# Refining a minibinder against a DUF35 domain-containing protein

The starting design is a helical minibinder of 65 residues, modelled against a DUF35 domain-containing protein from Bacillaceae.

Target sequence: MSEETTLEELLPVITDFNKHYYDSLEKGELVAKKCNDCDHSFLPAAKYCPNCLSENVDWKVLSGEGTVYSWVEYHRPYHEAFKDKVPYVVAIVELKEGPRLISNIIDYDLNTLKVGTQVEAVFTKGFSNFPMVNFREK

Starting binder: SRREEAREQLLEALESANDPSVRKLLREIVNIYFPDDPELRKAKPKKGSKDKAPELLFIIKYLLQ

Modelled complex:
């Protein structure tokens, strides 16, 4: 990928596999796949449970609660449109139900933000009004 | 695909980042999104490279959402 990526190129491509995830974000709900055979919850969505390889998986609404697994803060914007949105935190959040995902931490205090900090989902709109989930300190 | 584009950015970040906290984050992204990718698992910083991970993580986050 070139270094000059437009924001439109960063928008998700909606597919049969990810449509429900984004529809749920629009409604203020965070969802993950859950295996009916072994009870494993996972993201990103897949046809087969990564724990037992079962195809018997369904979407389930999650609590939106989690903890910071790892994080870094950056002060340099990637794109001119984000020039005034620095600093920002990129994090892996481990959800209460088990899945981990990449996201941003917002409304954080660097004196308290650490691995294990409890966070909750905040449902927002990103570029071009696309539905997103970020996390804030509880 | 967004996934393949994210893979390319992730490899570049892994080949340029030396900060242990950044590397931990990058390795977790590999574990979550590309668990069966040996090239990503083996990637190490190239000597003398400038750390590009901050900018690339911004892109990677959007591409993998």
């Amino acid at each position: 990928m070139s270094e000059e990526t437009t924001l439109e190129e960063l928008l998700p491509v909606i597919t049969d596999f990810n449509k429900h995830y984004y529809d749920s974000l629009e409604k203020g709900e965070l969802v993950a796949k859950k295996c009916n055979d072994c009870d494993h919850s996972f993201l990103p969505a897949a046809k087969y449970c990564p724990n037992c390889l079962s195809e018997n998986v369904d979407w389930k609404v999650l609590s939106g609660e989690g903890t910071v697994y790892s994080w870094v803060e950056y002060h340099r914007p990637y794109h001119e449109a984000f020039k005034d949105k620095v600093p920002y935190v990129v994090a892996i959040v481990e959800l209460k139900e088990g899945p981990r995902l990449i996201s941003n931490i917002i409304d954080y205090d660097l004196n308290t933000l650490k691995v294990g900090t409890q966070v909750e989902a905040v449902f927002t709109k990103g570029f071009s009004n696309f539905p997103m989930v970020n996390f804030r300190e509880k | 695909s967004r996934r393949e584009e994210a893979r390319e950015q992730l490899l570049e970040a892994l080949e340029s980042a030396n900060d242990p906290s950044v590397r931990k984050l990058l390795r977790e992204i590999v574990n979550i999104y590309f668990p069966d990718d040996p090239e990503l698992r083996k990637a190490k910083p190239k000597k003398g490279s400038k750390d590009k991970a901050p900018e690339l993580l911004f892109i990677i986050k959007y591409l993998l959402q």

Binder helix 2 lays L25, I29, I32 and Y33 across the target's strands, around V90, I92 and I102. Helix 4 meets target Y74, R76, Y78 and N104, while helix 1 reaches the target's N-terminal region. All structures and binding effects here are computed, not measured.

Each trial alters the parent sequence, the best design so far, and its changes carry forward only if predicted to improve on it.

## Trial 1: L57W and Y62I

In helix 4, L57 rests against target Y74, and Y62 against target L10 and M132. Changing both is disfavored by the calculation. Neither new side chain keeps a steady contact, the binder shifts, and its Y33 loses a hydrogen bond to the target I102 backbone. Either change could be responsible.

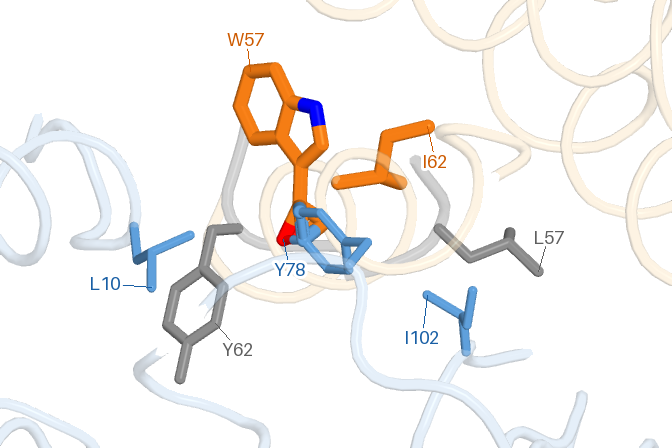
L57W and Y62I near target L10, Y78 and I102, with the old binder overlaid on the new pose (old side chains gray, new orange, target residues blue). Here and below, any dashes link polar atoms that lie close in one sampled model; the description keeps to bonds found in a majority of the models.

## Trial 2: L57W

Here only the leucine beside target Y74 becomes tryptophan. This is predicted to impair binding. W57 merely grazes target V90, and binder Y33 again loses its hydrogen bond, suggesting that the bulky ring disturbs the wider fit.

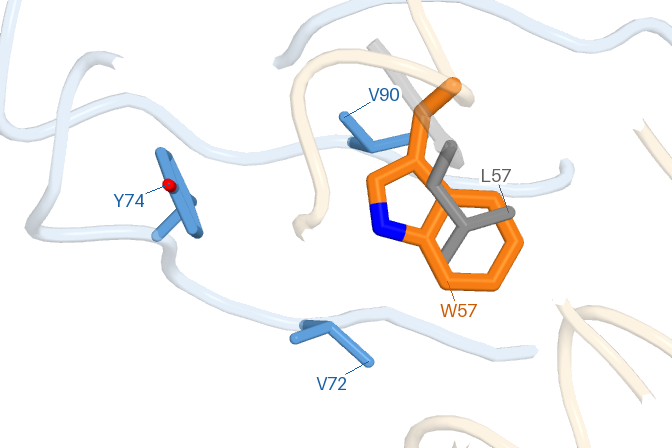
L57W with target V72, Y74 and V90.

## Trial 3: K52M and Q65P

Binder loop residue K52 has no lasting target contact, while terminal Q65 hydrogen-bonds through its backbone to target Y22. The pair is computed to be strongly unfavorable. No reliable pose emerges. Proline may distort the terminal backbone, but its effect cannot be separated from methionine's.

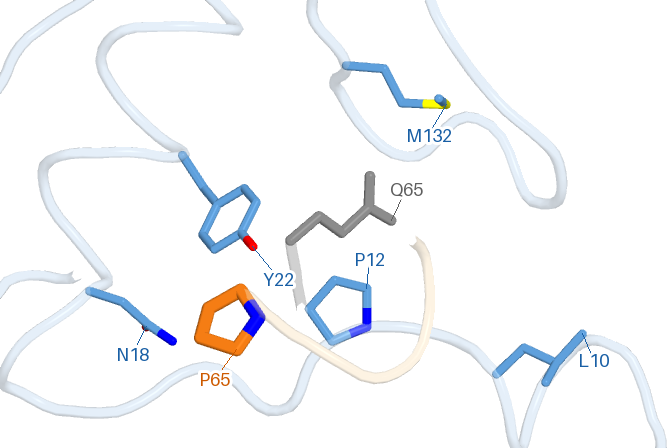
Q65P with target L10, P12, N18, Y22 and M132.

## Trial 4: E8D

E8, in helix 1, only brushes target M1. Shortening it leaves predicted binding essentially unchanged, so glutamate stays. D8 finds no steady partner, consistent with a peripheral position.

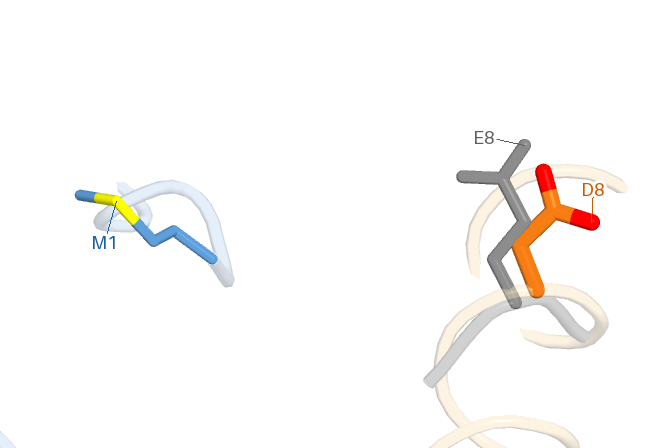
E8D with target M1.

## Trial 5: S21W and L57I

S21 in helix 2 lightly touches target V72, and binder L57 meets target Y74. The variant underperforms in silico. W21 skims target V72 and V115, and I57 settles on target V90, but binder Y33 loses its hydrogen bond and Y62 leaves target M132. These losses may outweigh the new packing.

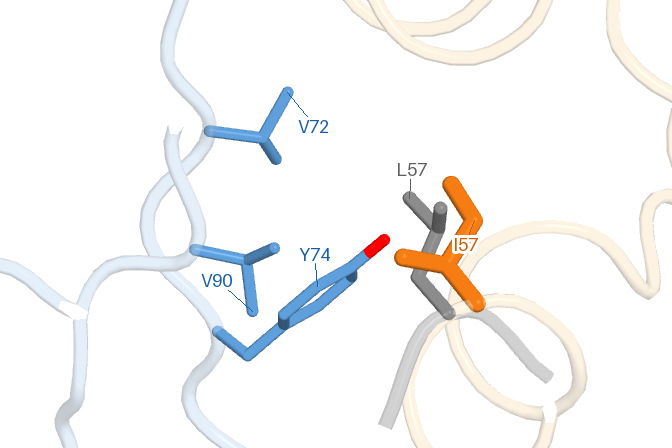
L57I with target V72, Y74 and V90.

## Trial 6: I32T

I32, in helix 2, lies against target I92 and R100. Threonine is favored by the calculation and enters the parent sequence. It keeps the R100 contact, while binder I29 takes over from L25 against target I92. A smaller, polar side chain may better suit the neighboring charged arginine.

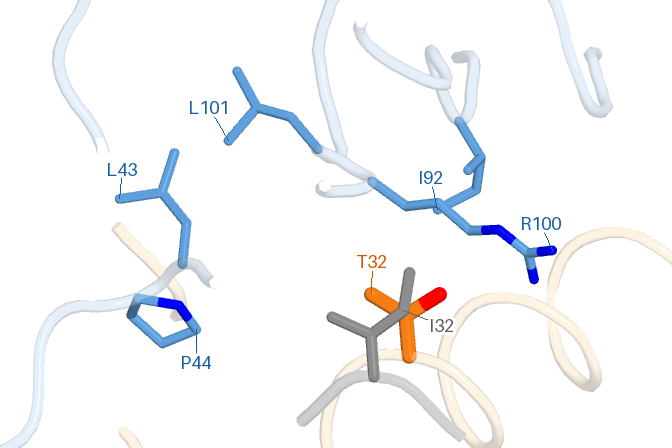
I32T with target L43, P44, I92, R100 and L101.

## Trial 7: I29S and Q65L

I29 in helix 2 contacts target I92 and I102; binder Q65 hydrogen-bonds to target Y22 and the I102 backbone. Together, the changes are predicted to impair binding severely. The binder cannot be placed with confidence. Lost hydrophobic packing, the lost glutamine amide, or both could explain this.

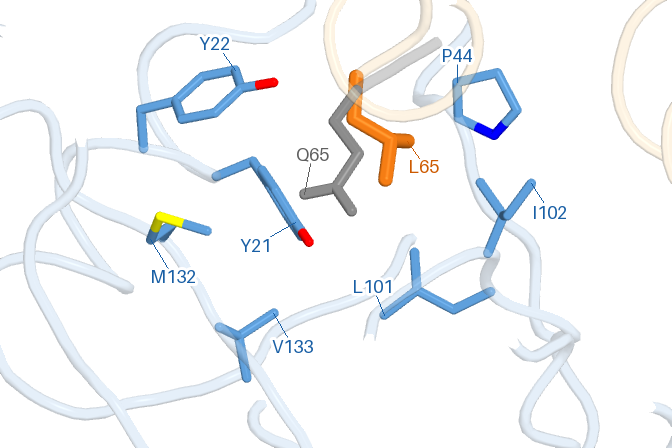
Q65L with target Y21, Y22, L101, I102 and their neighbors.

## Trial 8: E28Y

E28 in helix 2 touches target Y69 and S70 and forms a salt bridge with R100. The calculation strongly disfavors tyrosine. With no dependable pose, the cause is uncertain, though a large neutral ring may fit poorly where an acid sat.

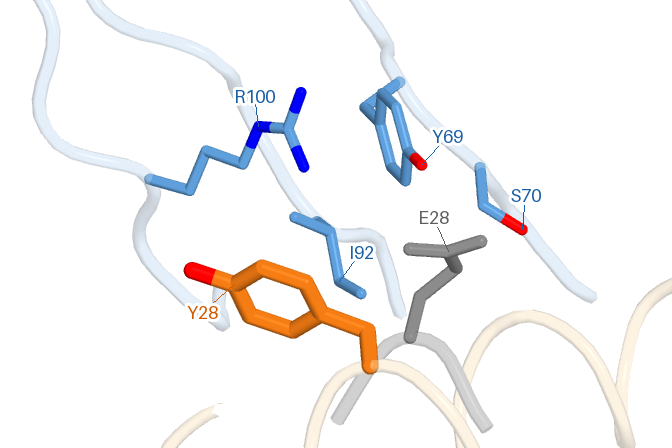
E28Y with target Y69, S70, I92 and R100.

## Trial 9: L25Y

L25 in helix 2 sits on target S70, V72, V90 and A91. Tyrosine is predicted to improve binding and is kept. It adds contacts with target W71 and I92 and a hydrogen bond to the A91 backbone, so its ring probably covers the strands more fully. Binder V22, E28 and T32 also gain interactions, although R2 loses some.

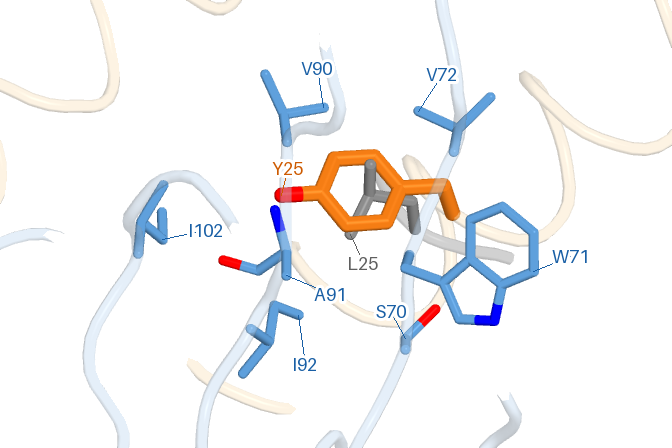
L25Y with target S70, W71, V72, V90, A91 and I92.

## Trial 10: L57V

Binder L57 now makes only glancing contact with target Y74 and V90. Valine underperforms by a wide margin in silico. It nestles against V90, but binder Y33 loses its current hydrogen bond, to the target R100 backbone, and binder F58 leaves target L10. The shorter, β-branched side chain may reseat helix 4.

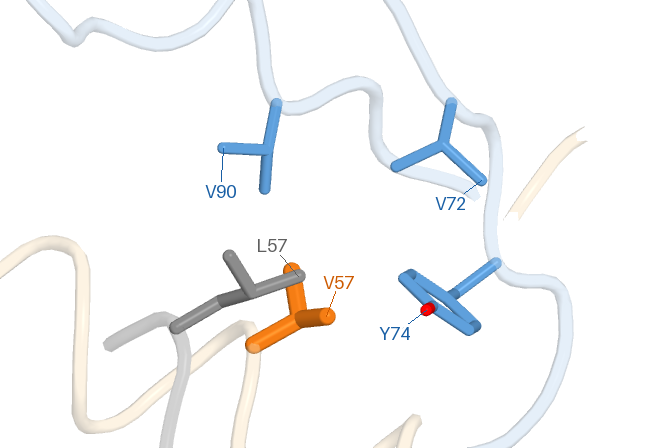
L57V with target V72, Y74 and V90.

## Trial 11: L57K

The same leucine, just reaching target Y74 and V90, becomes lysine. This is computed to be highly unfavorable and yields no trustworthy pose. Since larger, smaller and charged replacements all fare worse, leucine's shape and hydrophobicity may matter more than its light contacts suggest.

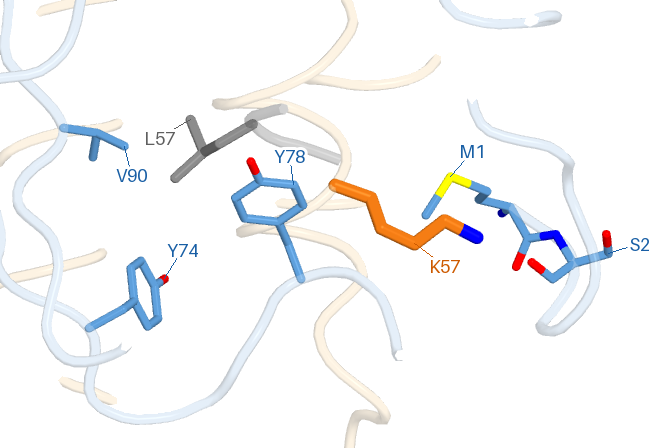
L57K overlaid on the earlier design's pose, with target M1, S2, Y74, Y78 and V90.

## Trial 12: V22Y

V22 in helix 2 leans on target Y74. Enlarging it is predicted to impair binding greatly. The ring also reaches target V72, but binder I29 leaves target I92, and binder Y33 and D51 lose hydrogen bonds. The added bulk may displace its neighbors.

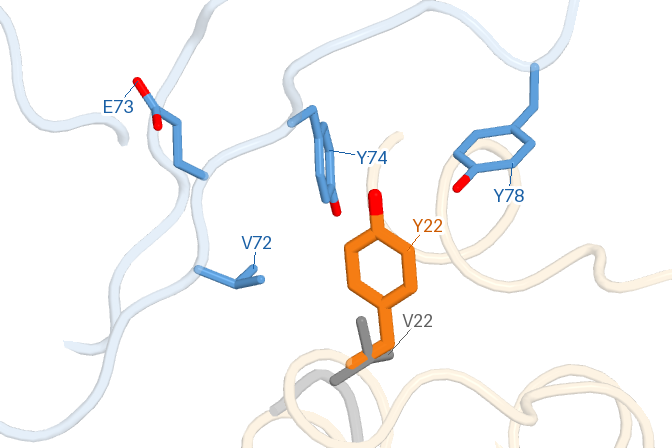
V22Y with target V72, E73, Y74 and Y78.

## Trial 13: K61I

K61 in helix 4 runs along target I102 and hydrogen-bonds to N104. Isoleucine is heavily disfavored by the calculation. It contacts target V90, I102 and S103 but cannot make that bond, and binder T32 and D51 lose theirs too. Lysine's polar tip probably helps position the binder.

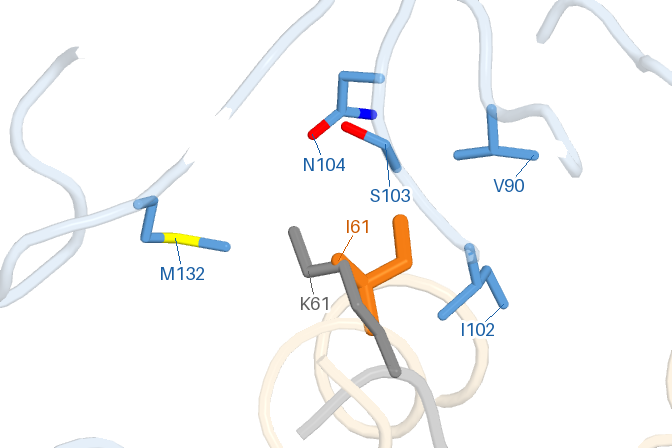
K61I with target V90, I102, S103, N104 and M132.

## Trial 14: F58H

F58 in helix 4 contacts target L10, Y78 and F127. Histidine outperforms it in silico and joins the parent sequence. H58 remains against L10 and Y78 and adds a hydrogen bond to the L10 backbone, a likely benefit of a ring containing nitrogen. Binder Y62 and Q65 also gain packing.

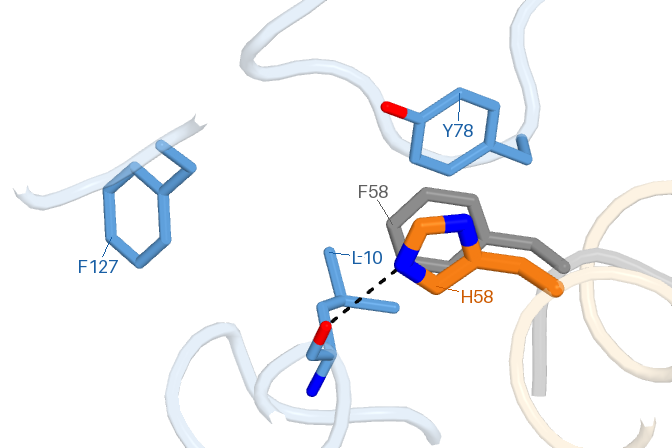
F58H with target L10, Y78 and F127.

## Trial 15: I59L

I59 in helix 4 grazes target T5 and E9. Leucine is computed to be roughly neutral and is not adopted. It only brushes E9, suggesting that neither isomer adds much directly.

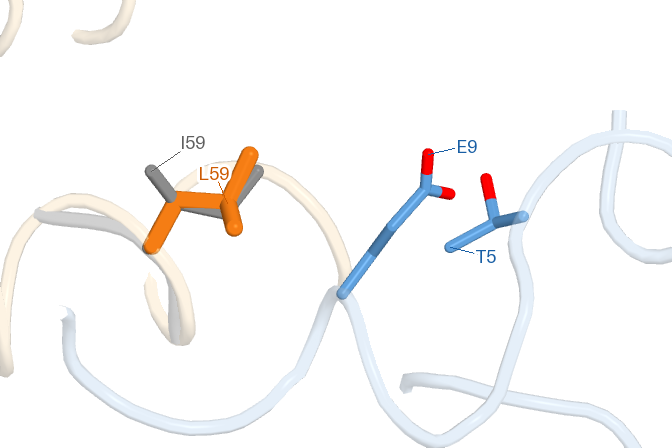
I59L with target T5 and E9.

## Trial 16: L64F

L64, late in helix 4, makes slight contact with target P44 and I102. Phenylalanine underperforms markedly in silico. It touches the same residues just as lightly, and binder Q65 gains contact with target L101. The contacts do not explain this result.

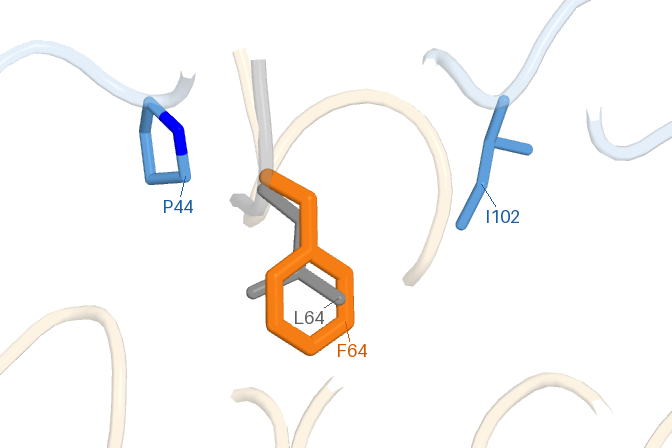
L64F with target P44 and I102.

## Trial 17: Y25F and E28D

In helix 2, Y25 covers the target strands and hydrogen-bonds to the A91 backbone, while E28 hydrogen-bonds to target Y69 and touches S70. The pair is computed to be favorable, and both changes are kept. F25 preserves the ring's packing without the hydrogen bond, and D28 bonds to target S70 instead. Tyrosine's hydroxyl therefore seems dispensable in this combination, though neither change can be credited alone.

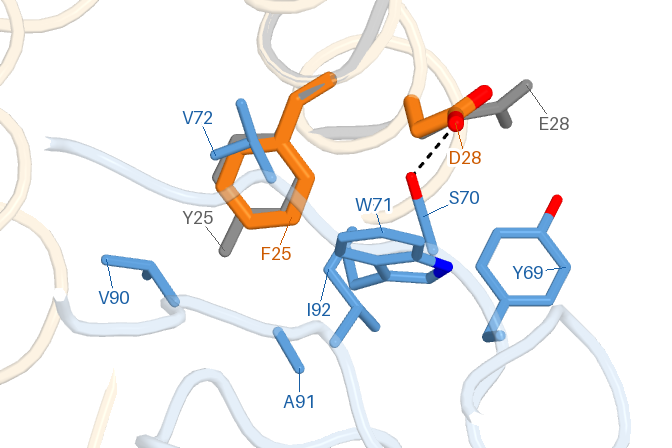
Y25F and E28D with target Y69, S70, W71, V72, V90, A91 and I92.

## The final design

The best design carries L25F, E28D, I32T and F58H. It far outperforms the start in silico, and its interface is predicted with confidence.

Final binder: SRREEAREQLLEALESANDPSVRKFLRDIVNTYFPDDPELRKAKPKKGSKDKAPELLHIIKYLLQ

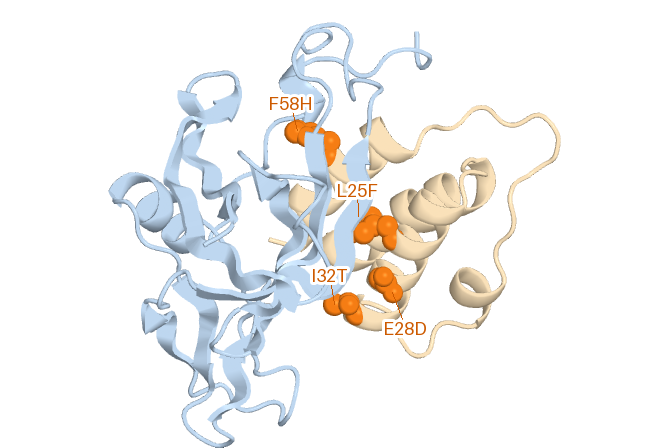
The final complex, with the target pale blue, the binder pale orange and side chains that differ from the start as orange spheres.

## What this target wants from a binder

On helix 2, the predictions favor an aromatic ring at 25, spread over target S70 to V72 and V90 to I92, with compact valine at 22 and hydrophobic isoleucine at 29. Alongside, they favor an acidic hydrogen-bond acceptor at 28 and small, polar threonine at 32, which joins Y33 in engaging target R100.

On helix 4, they favor leucine at 57 and side chains that both pack and hydrogen-bond: histidine at 58 for the target L10 backbone, and lysine at 61 for target N104. The best model also retains binder P54 and E55 around target R76 and Y78, Y62 on target L10, and Q65 at target Y22, though none is tested alone.

The predictions argue against bulky rings at binder positions 22, 28 and 64, against replacing L57, and against trading K61's polar tip for hydrophobic packing. An extra local contact is often disfavored when it comes with lost hydrogen bonds elsewhere.